Client: Which surface does this nanobody cover on its target, the ECF RNA polymerase sigma-E factor from Idiomarinaceae?

Target sequence: MFAPSDERLVKRALENNKQAWLQLVQRYEGLVFNYALRMSRSRDDALDLMQEVFVSLFRNLAGWRGDSSFKNWLMRIAYYRCIEHFRKRKEFADDYDVDQQASGSEWHDPEAVYSGQEDTQRLVAAMQQLSLEQRLVVELKFFQQLKLQEISEQIEVPLNTVKSRLYKAVDRLQEILEAV

Starting nanobody: EVQLVESGGGLVQPGGSLRLSCAASGFYFMLYRMYWVRQAPGKGLEWVSEINEYQGETKYPQSVRGRFTISRDNAKNTLYLQMNSLRPEDTAVYYCAKGLRMSPVAPSQVDLLVRGQGTLVTVSS

Consultant: A mostly helical surface that mixes hydrophobic and charged side chains. Nothing here is measured; structures and binding effects alike are computed predictions. Numbering is sequential along each chain, not an antibody scheme, and every replacement is in the binder.

Client: The first step is Y28V in CDR1, where Tyr28 touches target Asp119, Arg122 and Leu177, hydrogen-bonding to the arginine. Should it be avoided?

Consultant: No, it boosts predicted binding and becomes the working design. Val28 trades target Arg122 for Leu123, while binder Met30 loses target Phe143. A compact hydrophobic group probably suits the nearby leucines.

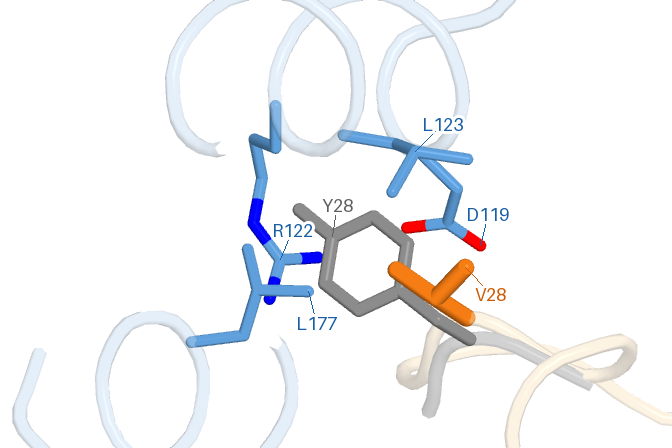
Y28V, with the old side chain gray, the new orange, and target Asp119, Arg122, Leu123 and Leu177 blue. Here and below, any dashes link polar atoms that lie close in one sampled model; a bond that most other predictions lack is treated as absent in the text.

Client: Next come M102K and D111G in CDR3. Met102 rests against target Asp171; Asp111 has no steady contact. Tell me plainly whether the pair helps or harms binding.

Consultant: It helps, by prediction, and both are kept. Lys102 still meets target Asp171, and Gly111 has no steady partner. Extra net positive charge may suit this acidic stretch, but neither replacement can be credited alone.

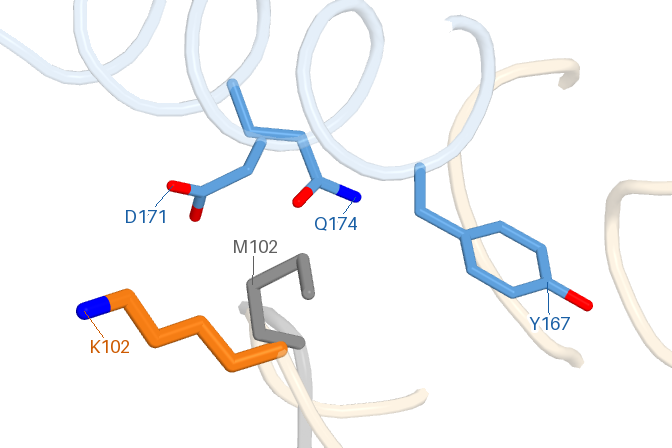
M102K beside target Tyr167, Asp171 and Gln174.

Client: In CDR2, Tyr54 lies against target Leu166, Tyr167 and Val170, its backbone hydrogen-bonding to Lys141. True or false: Y54D would boost affinity.

Consultant: False; predicted affinity falls sharply. Asp54 touches only target Lys141, and binder Gln55 loses target Leu148. This hydrophobic patch probably tolerates a charge poorly.

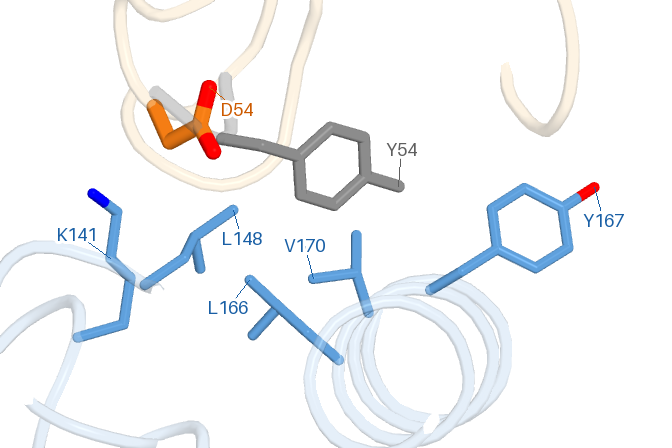
Y54D among target Lys141, Leu148, Leu166, Tyr167 and Val170.

Client: Phe27 in CDR1 grazes target Asp119, and Glu53 in CDR2 grazes target Phe142. Would swapping the working design for the F27K, E53F variant improve it?

Consultant: No, a large predicted setback. No reliable bound arrangement emerges, so contacts cannot explain it.

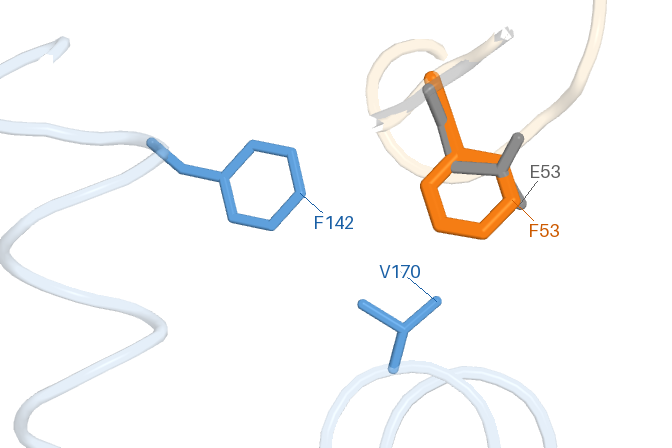
E53F, overlaid on the earlier design's pose, near target Phe142 and Val170.

Client: With F27K alone, at that light contact with target Asp119, does the binder become less sticky?

Consultant: Yes, it is predicted to be less sticky. Lys27 still skims target Asp119, and binder Tyr32 gains packing against target Glu178, neither of which explains the loss. The pair fares worse, suggesting that E53F adds harm.

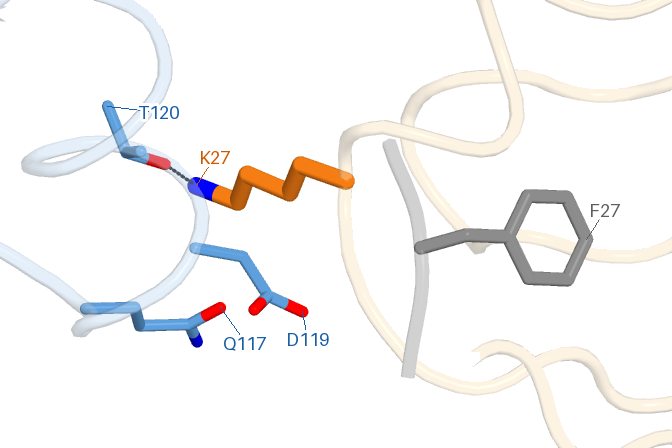
F27K, with the old binder overlaid on the new pose, near target Gln117, Asp119 and Thr120.

Client: Now E53D with Y54A, changing the glutamate near target Phe142 and the ring against target Leu166, Tyr167 and Val170. Should this be avoided?

Consultant: Not necessarily; it is predicted to be about neutral, and the working design stays. Ala54 only brushes the target, while the backbone of Asp53 takes over the hydrogen bond to target Lys141. Binder Leu31 shifts from target Phe142 to Leu123, and binder Gln55 from target Leu148 to the Lys163 backbone. These rearrangements may offset the missing ring.

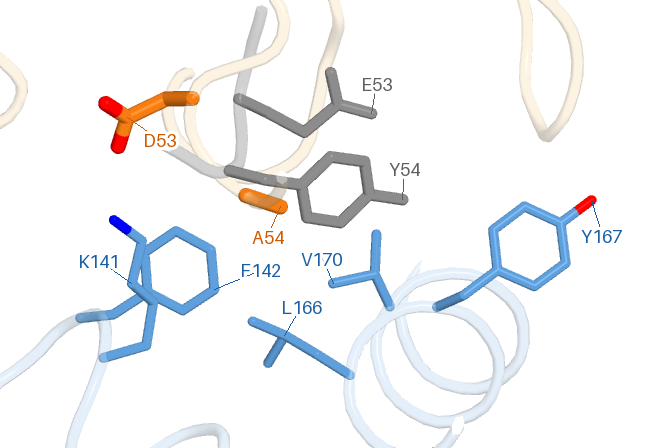
Y54A and E53D with target Lys141, Phe142, Leu166, Tyr167 and Val170.

Client: Y54S removes that same ring, alongside R101Y in CDR3. Arg101 forms salt bridges with target Asp171 and Glu175 and touches Gln174. Plainly, does this step help or harm?

Consultant: It harms predicted binding badly, leaving no trustworthy pose. Losing both hydrophobic packing and charge pairing is a plausible cause, though their shares are unknown.

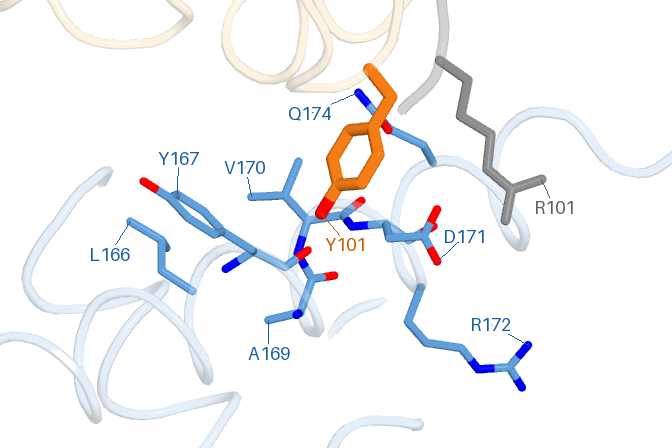
R101Y, overlaid on the earlier design's pose, near target Tyr167, Val170, Asp171 and Gln174.

Client: Met30 in CDR1 sits against target Leu123 and Phe142. True or false: M30Y would raise affinity.

Consultant: False; modelled affinity goes down. Tyr30 touches the same residues, so the contacts offer no explanation. Perhaps flexible methionine fits more comfortably than a rigid ring.

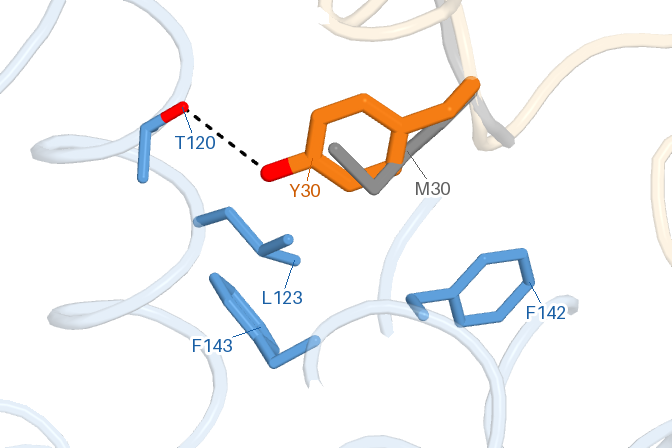
M30Y beside target Thr120, Leu123, Phe142 and Phe143.

Client: Gln55 in CDR2 leans on target Leu148. Would moving to Q55D improve our binder?

Consultant: Yes, a predicted improvement, and it is carried forward. Asp55 forms a salt bridge with target Lys141, contacts Lys147 and Leu148, and hydrogen-bonds to the Leu148 backbone. A short carboxylate seems to complement this lysine-flanked edge.

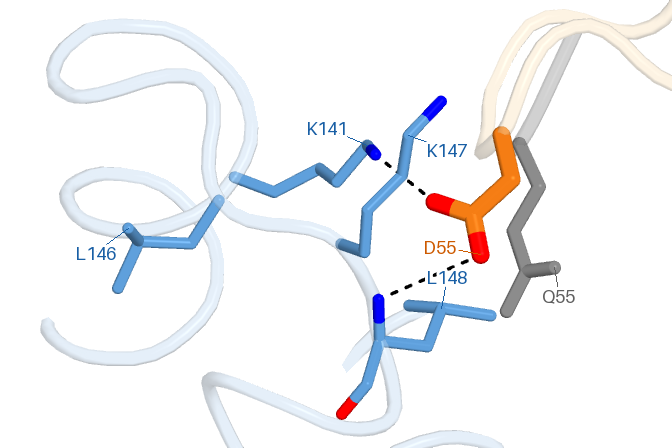
Q55D with target Lys141, Leu146, Lys147 and Leu148.

Client: Binder Val28 touches target Asp119, Leu123 and Leu177. With V28Q, does the binder become less sticky?

Consultant: Yes, less sticky in the model. Gln28 keeps target Leu177 but loses Leu123, and binder Asp55 loses target Lys147. New hydrogen bonds from binder Gln28 and Gly26 to target Asp119 apparently cannot repay the lost packing.

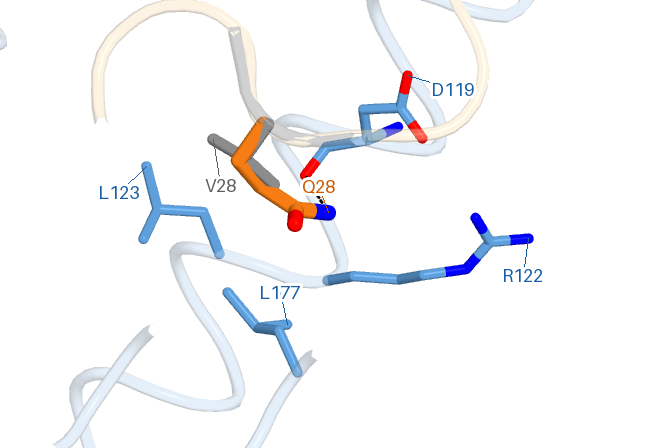
V28Q among target Asp119, Arg122, Leu123 and Leu177.

Client: Binder Met30 meets target Leu123 and Phe142, and binder Lys102 meets target Asp171. Should M30N with K102M be avoided?

Consultant: Yes, predicted binding drops steeply. Asn30 retains only target Phe142, Met102 stays on target Asp171, and binder Asp55 loses its salt bridge and hydrogen bond, although binder Leu31 gains contacts. Reduced hydrophobicity at 30 and lost charge at 102 could both contribute.

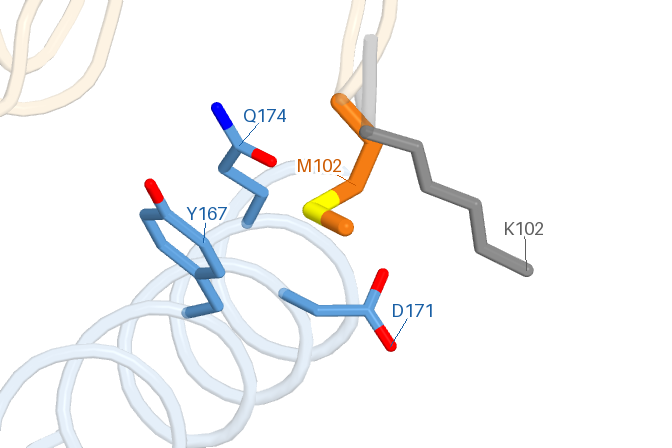
K102M beside target Tyr167, Asp171 and Gln174.

Client: Binder Asp55 and Arg101 pair with target Lys141 and Asp171, respectively. Tell me plainly whether D55Y with R101H helps or harms.

Consultant: It is predicted to harm greatly. Tyr55 touches target Leu148 and hydrogen-bonds to Tyr167, while His101 hydrogen-bonds to target Asp171 and reaches Glu178. Both salt bridges vanish, which probably outweighs these gains.

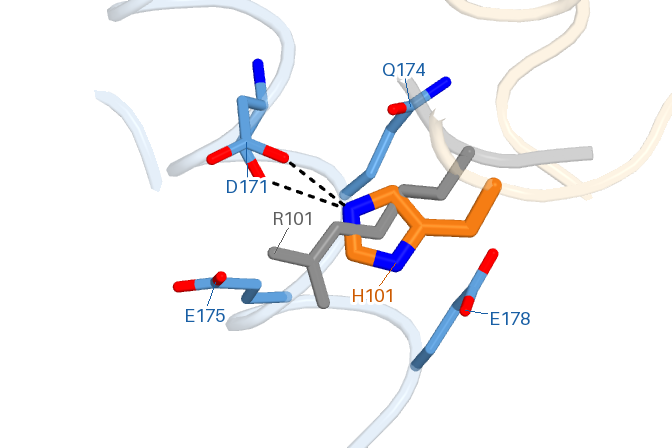
R101H with target Asp171, Gln174, Glu175 and Glu178.

Client: Binder Glu53 only brushes target Phe142. True or false: E53R would boost affinity.

Consultant: False; expected affinity goes down. Arg53 skims target Phe142 and Val170, and binder Leu31 trades target Leu173 for Val170 and Gln174. The cause is unclear, though a larger side chain may disturb its neighbours.

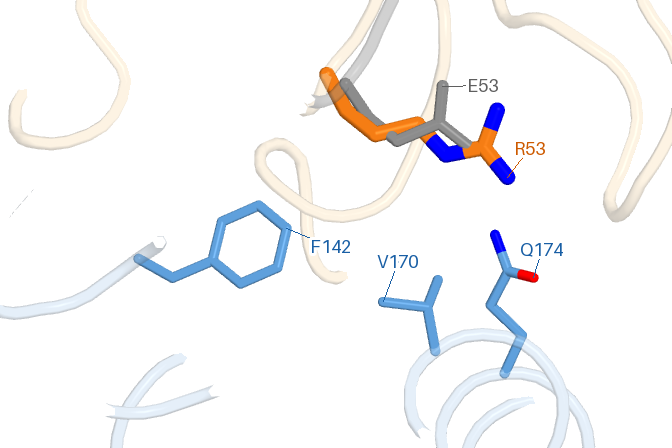
E53R near target Phe142, Val170 and Gln174.

Client: Leu31 in CDR1 contacts target Phe142 and Leu173, its backbone hydrogen-bonding to Gln174. Would swapping in L31I improve the working design?

Consultant: No, the predicted change is lateral, so it is not kept. Ile31 packs against target Gln174 instead of Leu173, but preserves the Phe142 contact and the backbone bond, which may be enough.

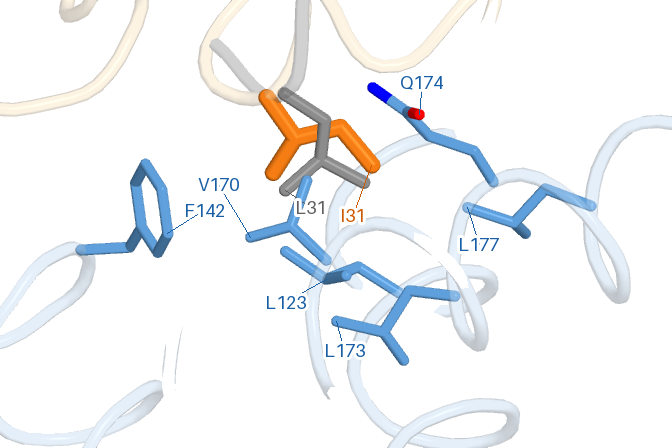
L31I among target Leu123, Phe142, Val170, Leu173, Gln174 and Leu177.

Client: Gly26 in CDR1 hardly reaches target Asp119. With G26H, does the binder become less sticky?

Consultant: No, about equally sticky by prediction, and glycine stays. His26 also just grazes target Asp119, so the position seems peripheral.

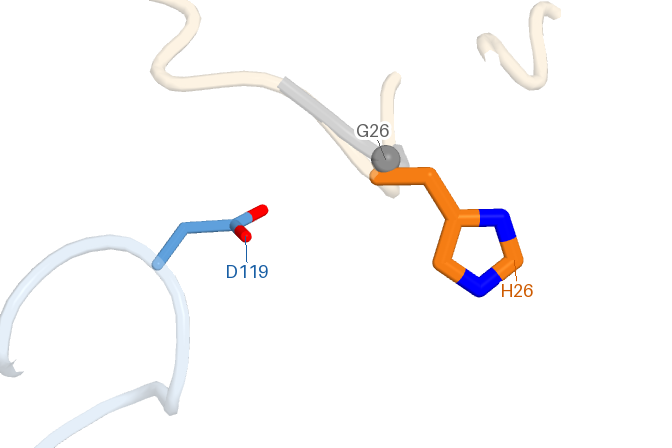
G26H beside target Asp119.

Client: Which design ranks best overall?

Consultant: The one carrying Y28V, Q55D, M102K and D111G. It is predicted to bind far better than the start, with a confidently modelled interface.

Its sequence: EVQLVESGGGLVQPGGSLRLSCAASGFVFMLYRMYWVRQAPGKGLEWVSEINEYDGETKYPQSVRGRFTISRDNAKNTLYLQMNSLRPEDTAVYYCAKGLRKSPVAPSQVGLLVRGQGTLVTVSS

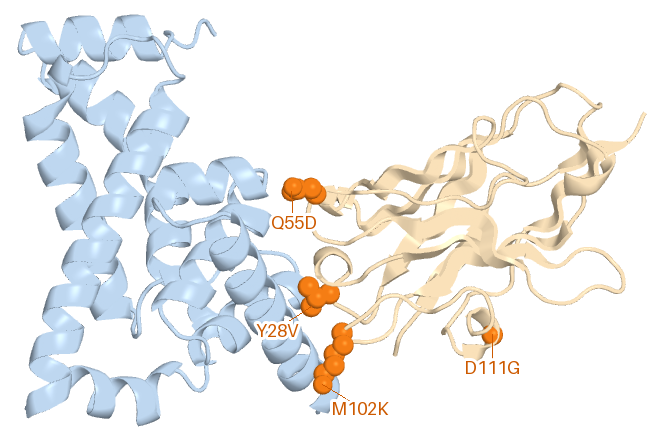
The whole final complex, target pale blue and binder pale orange, with side chains that differ from the start as orange spheres.

Client: What does this target want from a binder?

Consultant: The predictions favor hydrophobic contacts flanked by matched charges. In CDR1, that means compact valine at 28, methionine at 30 and leucine or isoleucine at 31, over target Leu123, Phe142, Leu173 and Leu177. Binder Tyr32 hydrogen-bonds to target Glu178, though it is never varied. Binder Tyr54 covers target Phe142, Leu166, Tyr167 and Val170, with alanine tolerated alongside E53D.

For charge, they favor aspartate at binder position 55 facing target Lys141, and arginine at 101 and lysine at 102 near target Asp171, although the evidence for those two comes from paired replacements. They disfavor aspartate at 54, lysine at 27, glutamine at 28, tyrosine at 30, bulky residues at 53, and giving up the salt bridges for hydrogen bonds.